# Reading a nanobody interface on a Roadblock/LAMTOR2 domain

The binder covers a helix, a short loop and a neighbouring strand on its target, a Roadblock/LAMTOR2 domain-containing protein from Burkholderiales. All structures and binding effects here are computed predictions, not laboratory measurements.

Target: MDELMQRLIDECRMQDAVAMATLDNGMHVFAYPLPDQRTLLALGVGPDAALTAVELLERRAADLRDAADWLPSMFNDGSLYLLRRLKAEEEEGGEALAMQLELAMELLN

Starting nanobody: EVQLVESGGGVVQPGRSLRLSCAASGFSISDYRMHWVRQAPGKGLEWIGNILDELITIYNPSLKSLVTISRDDSTNTLYLQMNSLRAEDTAIYYCARSRGKTSYFDLAYWGKGTLVTVSS

Co-folded model of the target and the binder:
């Protein structure tokens, strides 16, 4: 998990381009380049997932102090994503990133 | 000898989807970054994206929502799936391989391209 996510962020930065992967649990992740070599991370589930937009919003609202920086989005195909502008310490991977990923996955599970 | 042969181009109506293929020979596509690049009439080259392995694909941010790159290592074939095509997607589409395994944009080997025309 941490190694794949670090590769994703590194590829995004080095190529100034969107890097995408599908996790072992079937969730989709992509890293989108932002100005100043910062990263927008997106984690989502496909349109076939049981999770509804209302359920996602309710889960996020229940833990808003921790989840506020994960912004919900629905793509045209009905897939649901949480988007986060990574903080500087999270760009380096490690525990800070792992904690945020675990939160986002919990909301999308 | 390194060879790349694109196929699947043709005339398609706007809003439709199209899947392009790039058959590779002389090397294993699993060992190199494989790229798609396009060139619209009268325009310069526009990089679409690349794939290094089955885990990670990388895309031009302006095209990410329109395309998906994949590969099949057992047939040594690279794919480009394009959806919701528009007239501005009319172009010659090339697959390309980097010179070395660690090279990002040193695209040393190119196919001849396949023409996609999006027209009503």
């Amino acid at each position: 998990m941490d190694e794949l996510m670090q590769r994703l962020i590194d590829e995004c930065r080095m190529q100034d381009a969107v890097a995408m992967a599908t996790l072992d649990n079937g969730m989709h992740v992509f890293a989108y380049p932002l100005p100043d070599q910062r990263t927008l991370l997106a984690l989502g589930v496909g349109p076939d997932a049981a999770l509804t937009a209302v359920e996602l919003l309710e889960r996020r609202a229940a833990d808003l102090r921790d989840a506020a920086d994960w912004l919900p989005s629905m793509f045209n195909d009905g897939s649901l994503y949480l988007l986060r502008r990574l903080k500087a310490e999270e760009e380096e991977g490690g525990e800070a990133l792992a904690m945020q990923l675990e939160l986002a996955m919990e909301l999308l599970n | 000898e390194v060879q790349l042969v694109e196929s699947g181009g043709g005339v398609v109506q706007p809003g439709r989807s199209l899947r392009l293929s790039c058959a590779a020979s002389g090397f294993s596509i699993s060992d190199y970054r494989m790229h798609w690049v396009r060139q619209a009439p009268g325009k310069g080259l526009e990089w679409i994206g690349n794939i290094l392995d089955e885990l990670i694909t990388i895309y031009n941010p302006s095209l990410k929502s329109l395309v998906t790159i994949s590969r099949d290592d057992s047939t040594n074939t690279l794919y480009l799936q394009m959806n919701s095509l528009r007239a501005e997607d009319t172009a010659i589409y090339y697959c390309a391989r980097s010179r070395g395994k660690t090279s990002y944009f040193d695209l040393a080997y190119w196919g001849k391209g396949t023409l996609v025309t999006v027209s009503s």

Numbering runs sequentially along each chain, without an antibody scheme. Each round modifies the reference, the best design so far.

## Round 1

Problem: Binder Leu52 in CDR2 grazes target Arg7, while Lys101 in CDR3 makes no lasting contact. How would L52F/K101R change predicted engagement with the target?

Solution: It strengthens predicted engagement and becomes the reference. Neither new residue holds a contact, although binder Ile58 trades target Ala17 for Glu11. The cause is unclear, and neither change can be credited alone.

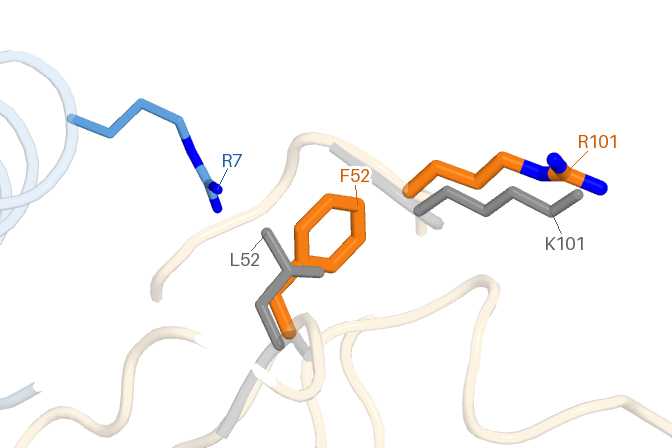
L52F/K101R with target Arg7, showing old side chains in gray, new ones in orange and the target in blue. Here and below, any dashes link polar atoms that lie close in one sampled model; the text goes by what most predictions agree on, which may be fewer bonds.

## Round 2

Problem: Tyr104 in CDR3 rests against target Met14 and Gln15. In predicted binding, is Y104R an improvement or a regression over the reference?

Solution: A regression, so it is dropped. Arginine keeps both contacts and adds a salt bridge to target Glu11. Binder Arg33 already pairs with that glutamate, so crowding positive charges may cost more than the bridge returns.

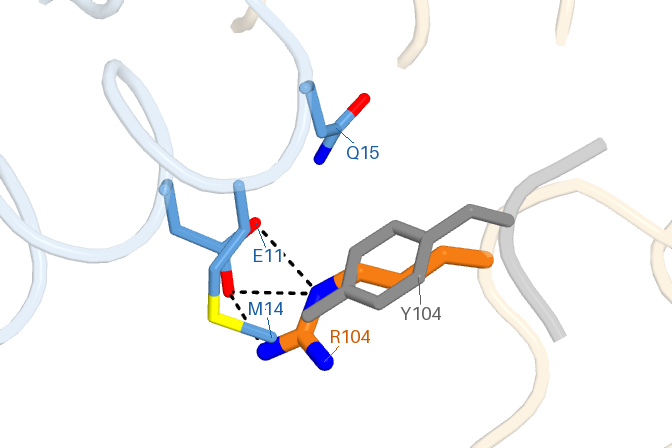
Y104R with target Glu11, Met14 and Gln15.

## Round 3

Problem: Asp53 in CDR2 forms a salt bridge with target Arg7, and binder Tyr104 covers target Met14 and Gln15. Suppose D53M/Y104I were present. Would the model predict a poorer binder?

Solution: Yes, a far poorer one, with no reliable placement on the target. Methionine cannot form the salt bridge, a plausible cause, though isoleucine may contribute.

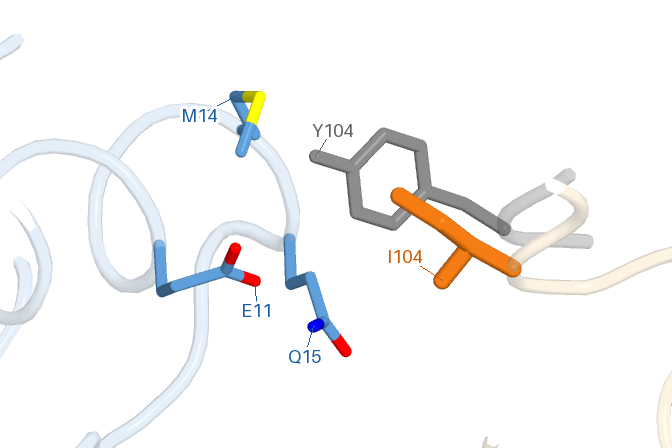
Y104I with target Glu11, Met14 and Gln15.

## Round 4

Problem: Ser98, Gly100 and Thr102 in CDR3 have no stable target contacts. How would S98V/G100N/T102D affect modelled engagement?

Solution: It strengthens modelled engagement, and all three changes carry forward. The new residues also lack stable contacts, so any benefit is presumably indirect, perhaps through loop shape.

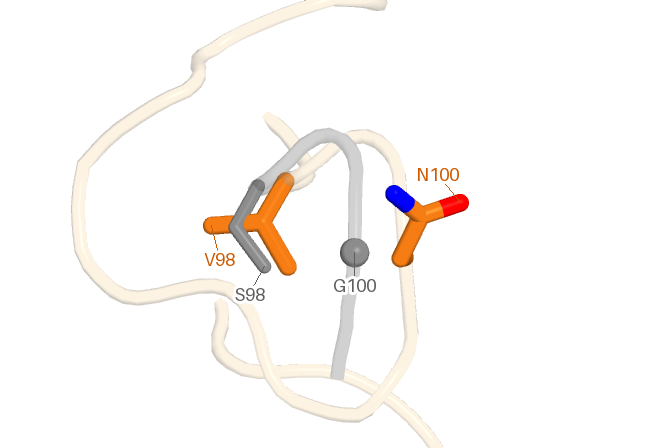
S98V/G100N, with no target residue close enough to draw.

## Round 5

Problem: In CDR2, Asn50 hydrogen-bonds to target Gln15, and Ile56 nestles against target Leu4, Arg7 and Leu8. Is N50S/I56Q a predicted improvement or a regression?

Solution: A large regression, leaving the binding position uncertain. Serine may be too short for the hydrogen bond, and polar glutamine probably suits the leucine patch poorly.

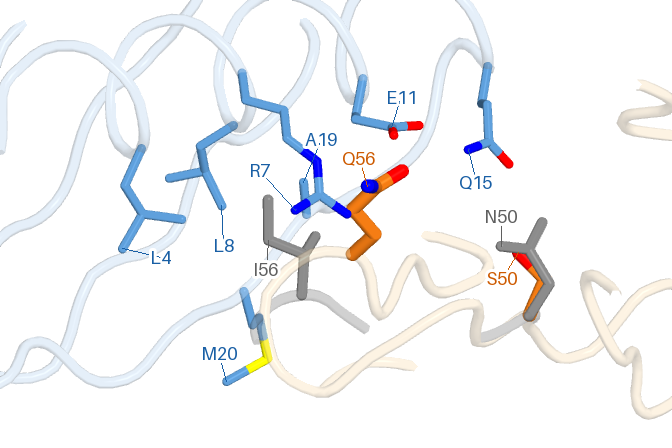
N50S/I56Q laid onto the reference pose, with target Leu4, Arg7, Leu8 and Gln15.

## Round 6

Problem: Ile29 in CDR1 makes no persistent target contact. With I29F, would the nanobody be expected to bind more poorly?

Solution: No, it is expected to bind better and becomes the reference. Phenylalanine makes no persistent contact either, so contacts cannot explain the gain. Its ring might improve packing within the nanobody.

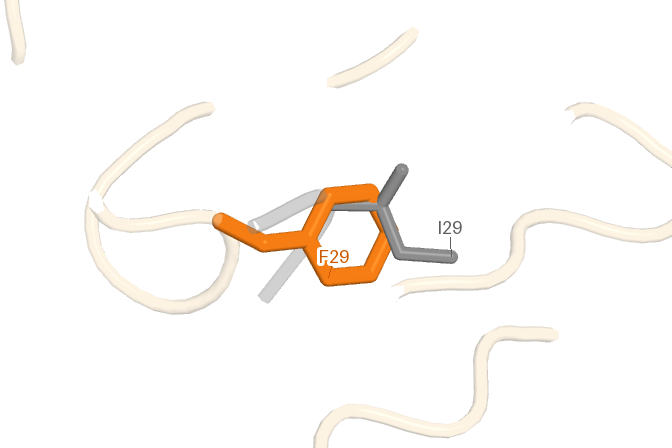
I29F, with no target residue in drawing range.

## Round 7

Problem: Arg33 in CDR1 pairs with target Glu11, and binder Ile56 meets target Leu4, Arg7 and Leu8. How would R33H/I56D change computed engagement?

Solution: It greatly weakens computed engagement, and no dependable complex emerges. Histidine, shorter and mostly neutral, probably loses the salt bridge, while aspartate would press a charge against leucines.

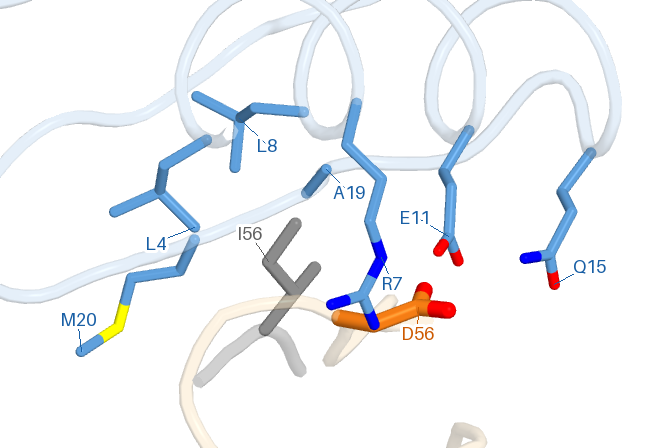
I56D laid onto the reference pose, with target Leu4, Arg7, Leu8 and Glu11.

## Round 8

Problem: Binder Val98 has no regular partner on the target. In predicted binding, is the reversal V98S an improvement or a regression?

Solution: Neither; it performs on par, and valine stays. Serine also lacks a partner, and the result suggests that valine is not essential to the gain in round 4.

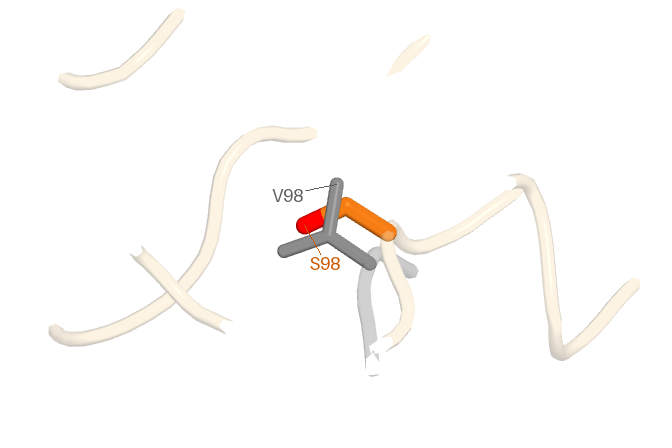
V98S, with no target residue near enough to show.

## Round 9

Problem: Binder Phe29 holds no target contact. In CDR2, Leu55 touches target Leu4, and Ile58 touches target Gln15 and Ala19. Suppose F29I/L55E/I58V were present. Would predicted binding be poorer?

Solution: Yes, poorer. Binder Glu55 retains target Leu4 and forms a salt bridge with Arg7. Binder Val58 adds target Ala17, and binder Ile56 adds target Glu11. Undoing the favorable change from round 6 may outweigh these additions, though the three effects are not separated.

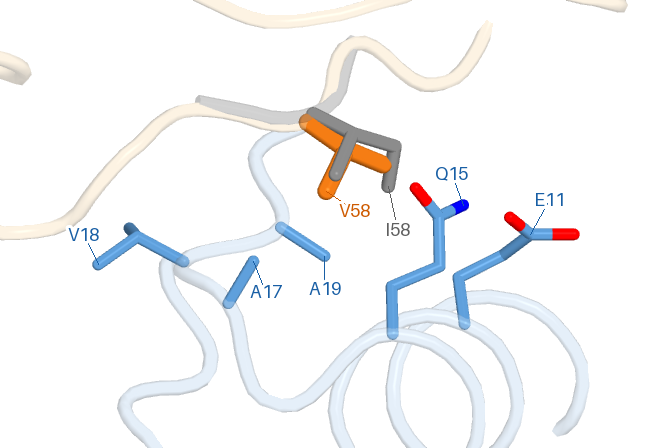
I58V with target Gln15, Ala17 and Ala19.

## Round 10

Problem: Binder Asp53 pairs with target Arg7, and binder Leu55 leans on target Leu4. What would D53T/L55I do to predicted engagement?

Solution: It sharply weakens predicted engagement. Threonine holds no contact, and isoleucine only brushes target Leu4, Met20, Ala21 and Thr22. Losing the charge pair and snug packing together probably loosens CDR2 from the helix.

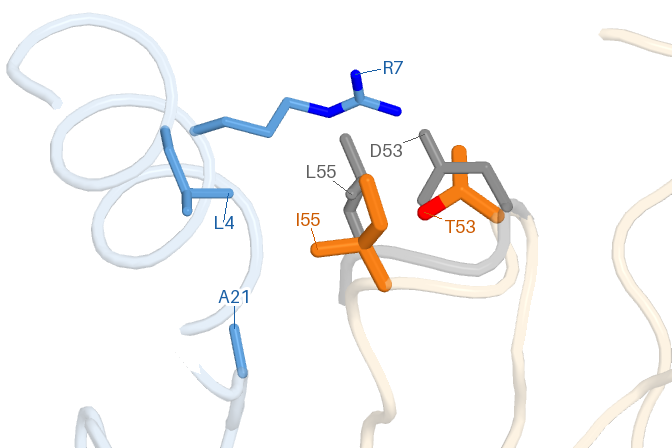
D53T/L55I with target Leu4, Arg7 and Ala21.

## Round 11

Problem: Binder Asp102 makes no lasting target contact. Is D102T an improvement or a regression in modelled binding?

Solution: Neither; it roughly matches the reference, which keeps aspartate. Threonine makes no lasting contact either. Together with round 8, this points toward G100N as the useful change in round 4, although it is never tested alone.

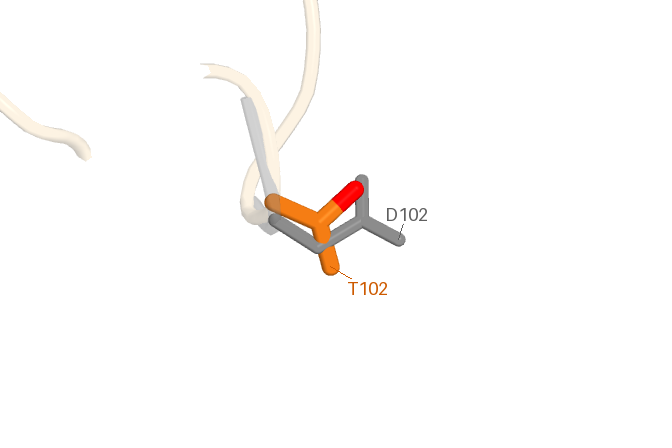
D102T, with no target residue close enough to draw.

## Round 12

Problem: Binder Asp53 and Ile56 meet the target helix around Arg7. Tyr59 in CDR2 shares a backbone hydrogen bond with target Val18 and lies against Met20. Would D53E/I56E/Y59V make a poorer binder in the prediction?

Solution: Yes, a much poorer one, without a trustworthy docking position. The longer acid at 53 may misalign the salt bridge, charge at 56 may disrupt nonpolar packing, and valine may cover target Met20 less well.

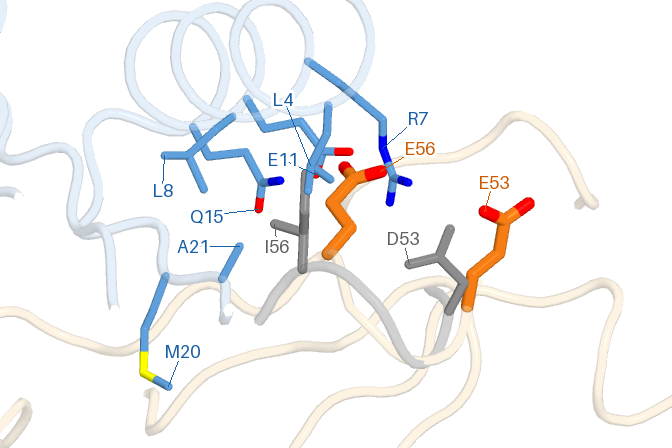
D53E/I56E laid onto the reference pose, with target Leu4, Arg7 and Leu8.

## Round 13

Problem: Thr57 in CDR2 shares a backbone hydrogen bond with target Met20. Binder Ile58 contacts target Gln15 and Ala19, and Phe105 in CDR3 also meets that glutamine. How would T57W/I58S/F105T alter computed engagement?

Solution: It weakens computed engagement. Tryptophan keeps the backbone bond and adds packing against target Met20, serine hydrogen-bonds to target Gln15, and threonine loses contact. Binder Ile56 and Tyr59 gain packing against target Glu11 and Val18, respectively. Lost nonpolar cover around the glutamine may outweigh these gains.

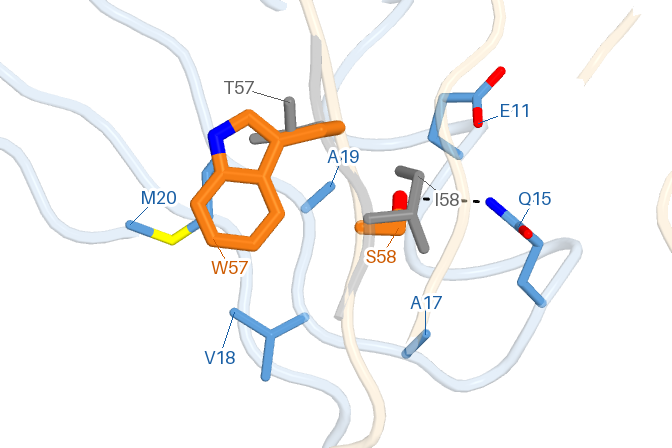
T57W/I58S with target Gln15, Ala19 and Met20.

## Round 14

Problem: Binder Ile56 sits against target Leu4, Arg7 and Leu8, and binder Ile58 against target Gln15 and Ala19. Is I56F/I58L a predicted improvement or a regression?

Solution: A large regression, and the model cannot place the binder reliably. Both positions remain hydrophobic, which suggests that size and branching matter at one or both.

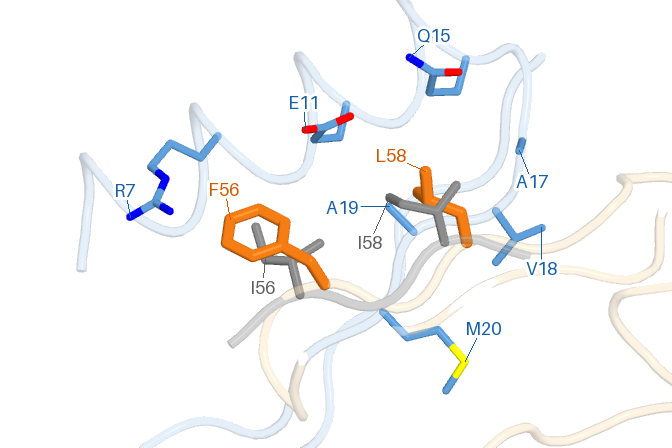
I56F/I58L with target Arg7, Glu11, Gln15 and Ala19.

## Round 15

Problem: Binder Tyr104 lies over target Met14 and Gln15. Suppose Y104L were present. Would predicted binding suffer?

Solution: No, it is about as good as before, and tyrosine stays. Leucine keeps only the contact with target Gln15. Given arginine's result in round 2, uncharged packing seems to matter more here than an aromatic ring.

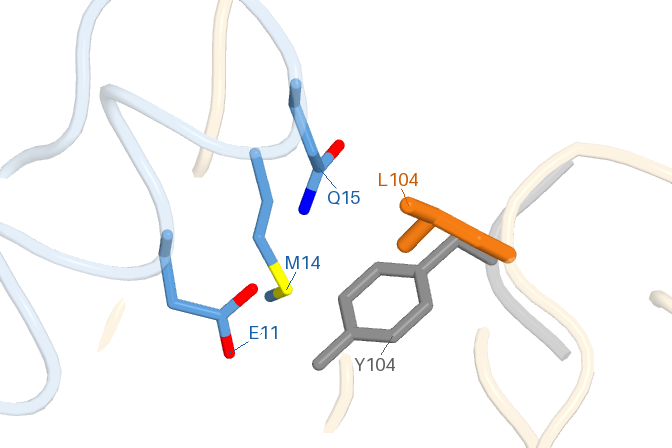
Y104L with target Glu11, Met14 and Gln15.

## Round 16

Problem: Binder Asp53 bridges to target Arg7, while binder Ile56 fits against target Leu4, Arg7 and Leu8. How would D53E/I56W change predicted engagement?

Solution: It severely weakens predicted engagement, leaving no well-defined complex. Tryptophan may be too bulky for the site, and glutamate keeps the charge but may position it poorly.

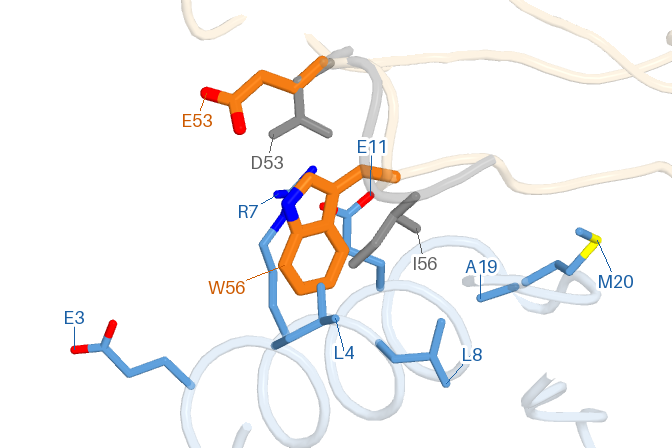
D53E/I56W laid onto the reference pose, with target Leu4, Arg7, Leu8 and Met20.

## What this target wants

The best design is the round 6 variant, carrying I29F/L52F/S98V/G100N/K101R/T102D. Its predicted binding is far better than the start's, and its interface is modelled with moderate confidence.

Final nanobody: EVQLVESGGGVVQPGRSLRLSCAASGFSFSDYRMHWVRQAPGKGLEWIGNIFDELITIYNPSLKSLVTISRDDSTNTLYLQMNSLRAEDTAIYYCARVRNRDSYFDLAYWGKGTLVTVSS

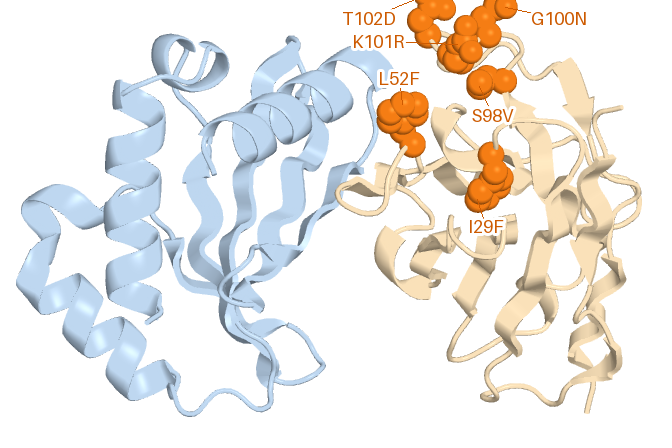
The final complex, with the target pale blue, the binder pale orange and side chains that differ from the start as orange spheres.

The predictions favor preserving the contact residues and varying those around them, as with binder Phe29. None of the retained changes touches the target consistently.

CDR2 carries most of the interface. The favored designs place binder Asp53 against target Arg7, and binder Leu55 and Ile56 on the helix's leucine patch. Binder Thr57 and Tyr59 bond to the target strand through their backbones. Binder Arg33 supplies a positive partner for target Glu11. Around target Gln15, the binder offers a hydrogen bond from Asn50 and nonpolar cover from Ile58, Phe105 and either tyrosine or leucine at 104.

The predictions argue against arginine at binder position 104, replacing Asp53, or putting polar, charged or aromatic residues at 56. Every variant altering 53 or 56 fares far worse, although each includes other changes. An extra salt bridge or hydrogen bond is no guarantee of better predicted binding.